Client: Which surface of mycobacteriophage D29 Gp61 does this nanobody cover?

Target: MNRVAVIGNTNWQNKRKVQETLQMLKKKFGEELIVVGAGGNEGANSMVRKYALEFAIQYEEYNPSFSGYNMYSAMPESYYGKSYHFSQLHHRMKLIAERCDYMMILTNEMQLDPVLQTAWTKTKKLNKPVVILG

Starting nanobody: QVQLVESGGGLVQAGGSLRLSCTASGYTSSFNAMAWYRQAPGKERELVAAIPSDGSTNYADSVKGRFTISRDNTKNTVSLQMDSLKPEDTAVYYCNALQLIDGGYVTRYFWGQGTQVTVSS

This is the structural model for those sequences.
């Protein structure tokens, strides 16, 4: 199996780029592809979930338990037993970097936002390929 | 490698019944919760029913009294019995499972690829 993390910023609007990226990965890896996402309700991460499912790509995601990233969660907030902490946005990115074989970051910004910077830095430290797509 | 595989979808007349099943492979422990979501053309994905490992159940208002969710933790299987089906229930139904990690601060989600349910009038 080939795990490719595909994540990006919340102000990303170019859905065609997300679609093309996922289609290219599916062509490259076929049934061995698993996309690892960061979830949420807007921007690149939400589009990654949407199109991975629509393209029948195996998909898993990591997000903070009690946040807007769980708006599609099956359980009420009380089920989780834990409060949301801002630092969990960074920590889930470290988990994604540890889980993936490759990482792709979708951003139009000259600088990575701090959460994406955490993902990039951890992936580099683990000696895994990471690319920025804009 | 966790994979969720749905089955039991198809075409049915209004008023009829279907039973959806979803089995997770590649994971030996129980998931903290399993659920069914659906997405109709042009609509957002919505929660239909959820069942955590303690067996409590949650349903969308639109399906209460008609749909029943159940799970078998030893097989990591979740089922959705759908009775009194309406054309409005037509959608792709997605199996979902979740795992609480990092002391419950991070949730790891798995999704199936979906099964089509079509209810004709």
């Amino acid at each position: 199996m080939n795990r490719v993390a595909v994540i990006g910023n919340t102000n990303w609007q170019n859905k065609r780029k997300v679609q093309e990226t996922l289609q290219m990965l599916k062509k490259k890896f076929g049934e061995e592809l698993i996309v690892v996402g960061a979830g949420g309700n807007e921007g690149a991460n939400s589009m990654v979930r949407k199109y991975a499912l629509e393209f029948a790509i195996q998909y898993e995601e990591y997000n903070p338990s009690f946040s807007g990233y769980n708006m599609y969660s099956a359980m009420p907030e009380s089920y989780y037993g834990k409060s949301y902490h801002f630092s969990q946005l960074h920590h889930r990115m470290k988990l994604i970097a540890e889980r993936c074989d490759y990482m792709m970051i979708l951003t139009n910004e000259m600088q990575l936002d701090p959460v994406l910077q955490t993902a990039w830095t951890k992936t580099k430290k683990l000696n895994k390929p990471v690319v920025i797509l804009g | 490698q966790v994979q969720l595989v749905e089955s039991g979808g198809g075409l049915v007349q209004a008023g009829g019944s279907l039973r959806l099943s979803c089995t997770a492979s590649g994971y030996t422990s129980s998931f903290n919760a399993m659920a069914w979501y659906r997405q109709a053309p042009g609509k957002e994905r919505e929660l239909v029913a959820a069942i955590p490992s303690d067996g409590s159940t949650n349903y969308a208002d639109s399906v209460k009294g008609r749909f029943t969710i159940s799970r078998d933790n030893t097989k990591n299987t979740v089922s959705l019995q759908m009775d009194s089906l309406k054309p409005e229930d037509t959608a792709v139904y997605y199996c979902n499972a979740l795992q609480l990690i990092d002391g419950g601060y991070v949730t790891r989600y798995f999704w199936g690829q979906g099964t089509q349910v079509t209810v004709s009038s």

Consultant: It covers an exposed strand and the neighbouring loops and helices. CDR3 pairs with the target backbone from Glu61 to Ser65, while CDR1 and CDR2 meet target Met75 and Tyr79. Numbering runs sequentially along each chain, not by an antibody scheme. All structures and effects here come from computation rather than experiment.

Client: What does P52A/Y105G/Y109L do to the binder?

Consultant: This variant is predicted to bind more tightly and becomes the parent, the design that later mutations build on. In CDR2, Ala52 still touches target Met75 and Tyr79. In CDR3, Gly105 gives up packing on target Lys82 and Gln88, while Leu109 trades hydrogen bonds to target Asn70, Ser73 and Tyr80 for contact with Tyr72. Both keep their backbone pairing. No single mutation can take the credit.

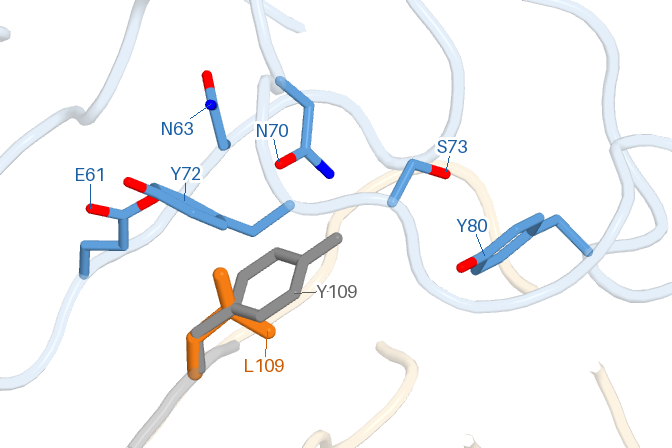
Y109L, old side chain gray and new orange, with target Glu61, Asn63, Asn70, Tyr72, Ser73 and Tyr80 in blue. Here and below, any dashes link polar atoms that lie close in one sampled model; a bond that most other predictions lack is treated as absent in the text.

Client: And L109H?

Consultant: It is predicted to bind more weakly. Histidine gains a hydrogen bond to target Asn70 but stops packing against Glu61. Nonpolar contact may be worth more here than a bond that requires shedding water.

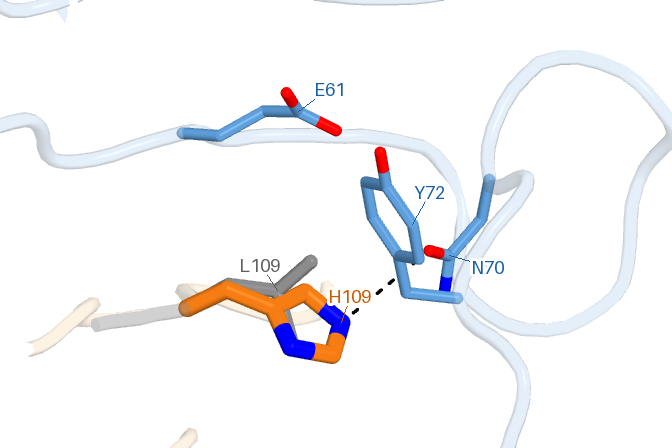
L109H beside target Glu61, Asn70 and Tyr72.

Client: What about R108K, next door?

Consultant: Weaker binding is predicted. Lysine keeps the hydrogen bond to target Tyr62, remains near the like-charged Arg99 and adds a salt bridge to Glu60. These contacts don't explain the loss.

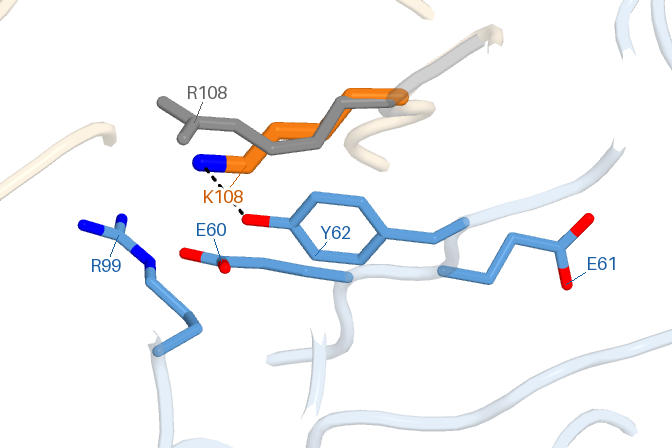
R108K with target Glu60, Glu61, Tyr62 and Arg99.

Client: How does V106P fare in CDR3?

Consultant: The variant is predicted to bind more weakly. Valine touches target Tyr62 and Leu95 and bonds through its backbone to Ser65. Proline lies against the target helix from Gln88 to Leu95, but that bond disappears, as do those from binder Gly104 and Thr107 backbones to the same serine. The rigid ring may distort the loop.

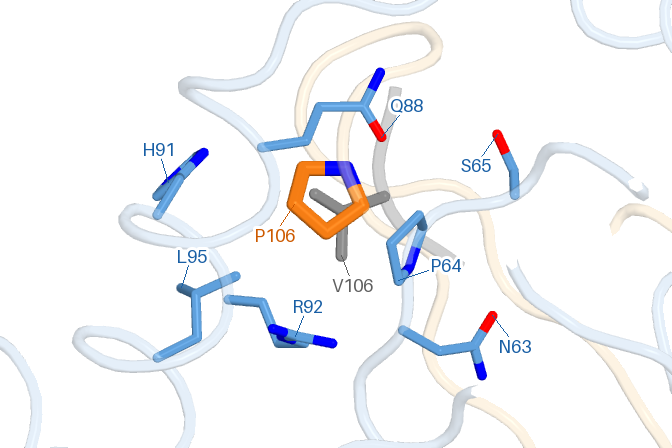
V106P with target Ser65, Gln88, His91, Arg92 and Leu95.

Client: Over in CDR2, what comes of S56Y?

Consultant: Predicted binding is about the same, so the parent stays. Serine only grazes the target, whereas tyrosine rests on its Met75 and Pro76, apparently for little return.

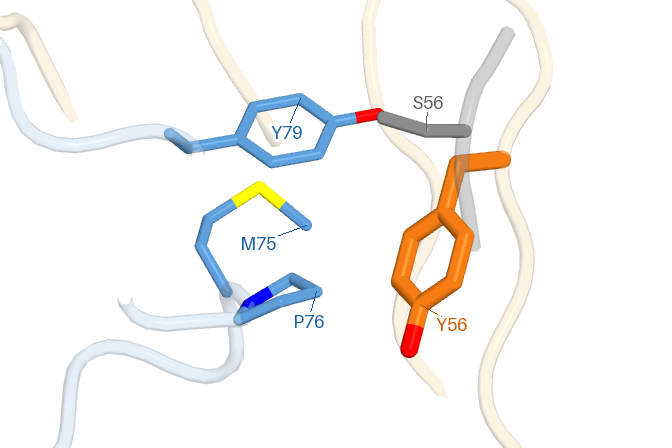
S56Y near target Met75, Pro76 and Tyr79.

Client: And G103Q/V106H together?

Consultant: That pair is predicted to bind much more weakly. Binder Gly103 hardly reaches the target, and glutamine finds no lasting partner. His106 bonds to the backbone of target Gln88 but loses valine's contacts with Tyr62 and Ser65, while binder Asp102 lets go of target Lys82 and His91. Either mutation could be responsible.

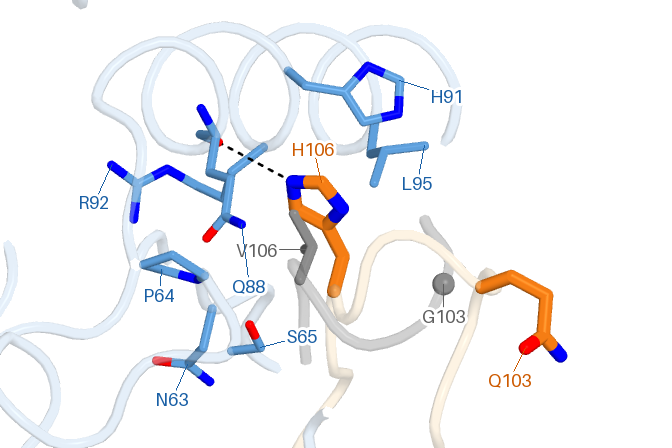
G103Q/V106H with target Ser65, Gln88, His91, Arg92 and Leu95.

Client: What happens with A33G/F110Y?

Consultant: It is predicted to bind more weakly than the parent. Position 33, in CDR1, has only glancing contact before and after, and either ring at CDR3 position 110 lies against target Glu60. Glycine might loosen CDR1, but the contacts offer no clear cause.

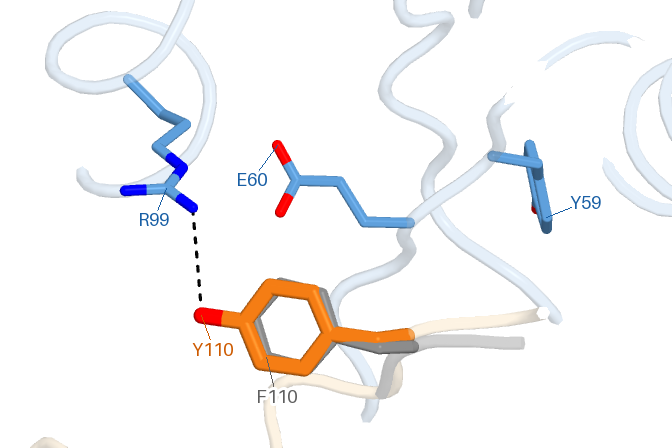
F110Y beside target Tyr59, Glu60 and Arg99.

Client: What about A33V?

Consultant: With valine, the nanobody is predicted to bind more tightly, and this becomes the parent. Where alanine merely brushes target Met75 and Tyr79, the branched side chain packs against both, plausibly filling a hydrophobic gap.

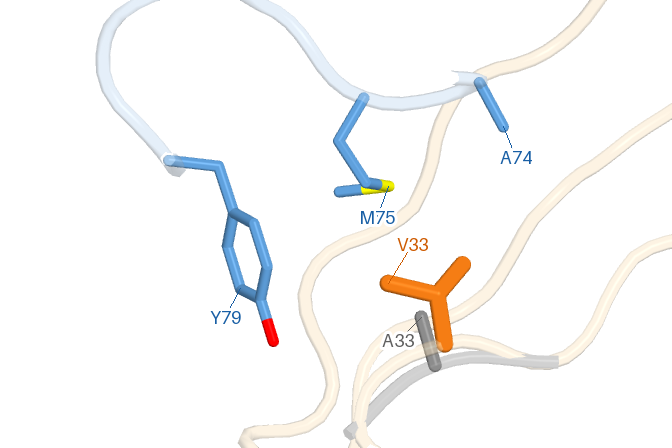
A33V with target Ala74, Met75 and Tyr79.

Client: And its neighbour, N32Y?

Consultant: Predicted binding weakens. Asparagine bonds through its backbone to target Tyr79. Tyrosine also bonds to that residue and leans on it, but binder Val33 loses its contact there, suggesting competition for one surface.

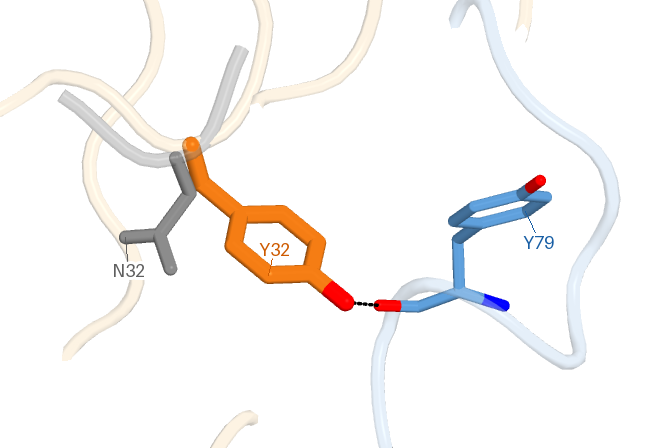
N32Y beside target Tyr79.

Client: Back in CDR3, what does R108N do?

Consultant: This variant is predicted to bind much more weakly. No reliable pose emerges, so its contacts are unknown. Asparagine may be too short to replace arginine against target Tyr62, though length alone wouldn't explain the lysine result.

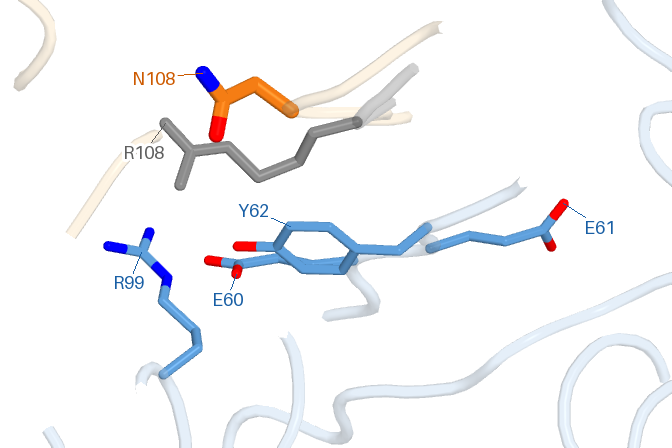
R108N laid onto the parent's pose, with target Glu60, Glu61, Tyr62 and Arg99.

Client: How about G104S/F110Y?

Consultant: It is predicted to bind more tightly, and both mutations carry forward. Ser104 exchanges glycine's backbone bond to target Ser65 for one to Gln88, and touches His91. Tyr110 stays on target Glu60 and adds a hydrogen bond to Arg99. Binder Val106 also gains contact with target Gln88 and Arg92. Neither mutation appears alone, so their shares are unknown.

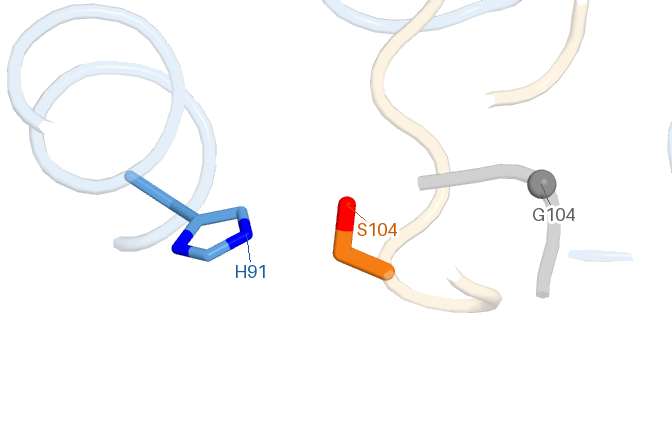
G104S near target His91, with the earlier binder laid onto the new pose.

Client: What follows from V106N?

Consultant: Much weaker binding is predicted. Valine nestles among target Tyr62, Gln88, His91, Arg92 and Leu95. Asparagine bonds to target Ser65 and Gln88 but packs only against Leu95. As with proline and histidine, contact with target Tyr62 goes, suggesting that valine's nonpolar, branched shape suits this site.

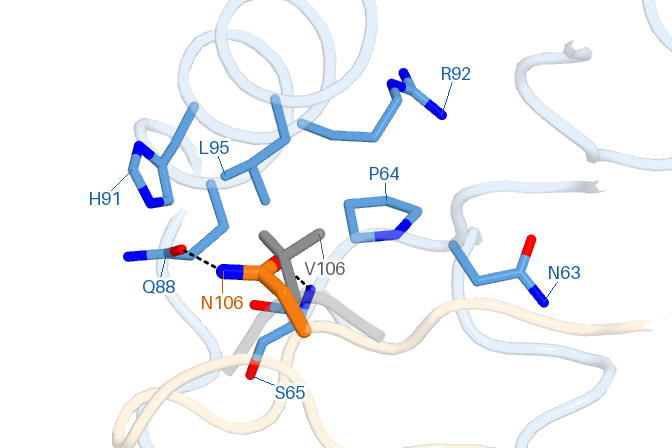
V106N with target Ser65, Gln88, His91, Arg92 and Leu95.

Client: And G105L?

Consultant: The leucine variant is predicted to bind more weakly. It keeps glycine's pairing with target Ser65 and reaches Lys82, but binder Ser104 loses target Gln88 and His91. Glycine may permit a turn that larger residues disturb.

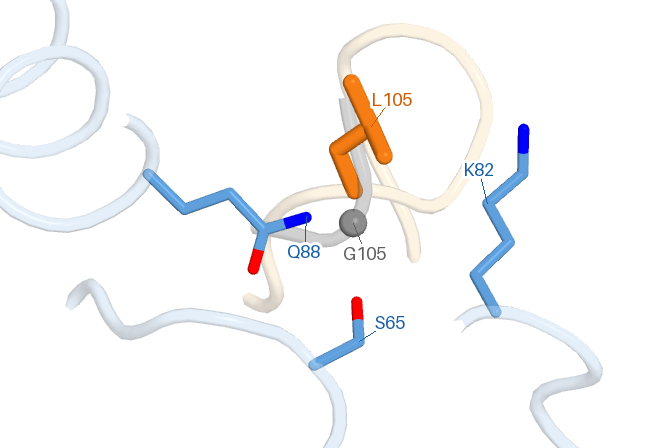
G105L beside target Ser65, Lys82 and Gln88.

Client: What if L109Y restores the starting tyrosine?

Consultant: The reversion is predicted to bind more weakly. Backbone pairing survives, but tyrosine, like histidine, bonds to target Asn70 and gives up packing against Glu61. This isolates a preference for leucine in the current parent.

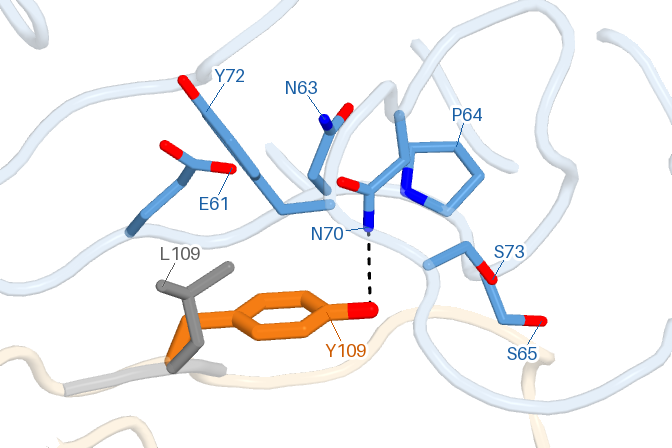
L109Y with target Glu61, Asn63, Asn70 and Tyr72.

Client: What about N58Y/G105F?

Consultant: Together they give a variant predicted to bind much more weakly. In CDR2, Tyr58 loses asparagine's hydrogen bond to the backbone of target Ala74. Phe105 lies on target Gln88 and His91, which binder Ser104 no longer holds. That echoes G105L, although both mutations may contribute.

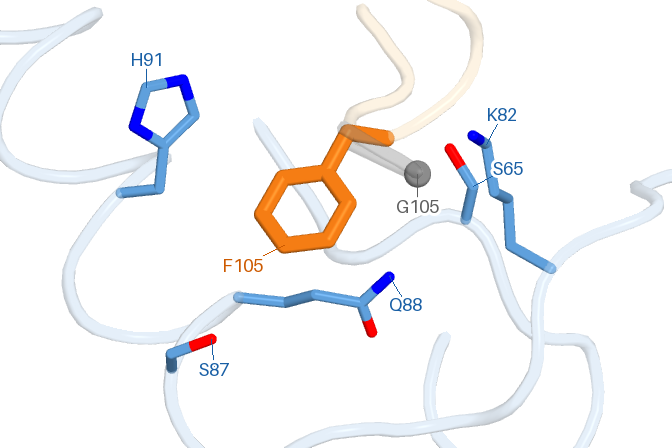
G105F with target Ser65, Lys82, Ser87, Gln88 and His91.

Client: Which design comes out best overall?

Consultant: The one carrying A33V/P52A/G104S/Y105G/Y109L/F110Y. It is predicted to bind much more tightly than the start, with a confidently modelled interface.

Final nanobody: QVQLVESGGGLVQAGGSLRLSCTASGYTSSFNVMAWYRQAPGKERELVAAIASDGSTNYADSVKGRFTISRDNTKNTVSLQMDSLKPEDTAVYYCNALQLIDGSGVTRLYWGQGTQVTVSS

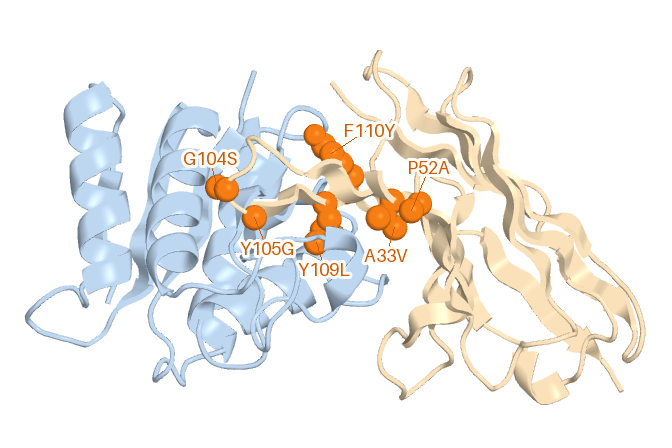
The final complex, target pale blue and binder pale orange, with side chains that differ from the start as orange spheres.

Client: So what does this target want from a binder?

Consultant: The predictions favor a CDR3 whose backbone at 105, 107 and 109 pairs with target Ser65, Asn63 and Glu61. Along it, they prefer glycine at 105, valine at 106 between target Tyr62 and the helix, arginine at 108 and nonpolar leucine at 109. Binder Ser104 and Tyr110 are favored as a pair. In CDR1, a compact hydrophobic valine at 33 suits target Met75 and Tyr79.

They disfavor tyrosine at binder position 32, bulk at 105, proline or polar residues at 106, lysine or asparagine at 108, and polar rings at 109. Several variants add a hydrogen bond yet are predicted to bind more weakly, so avoid gaining one at the cost of existing packing.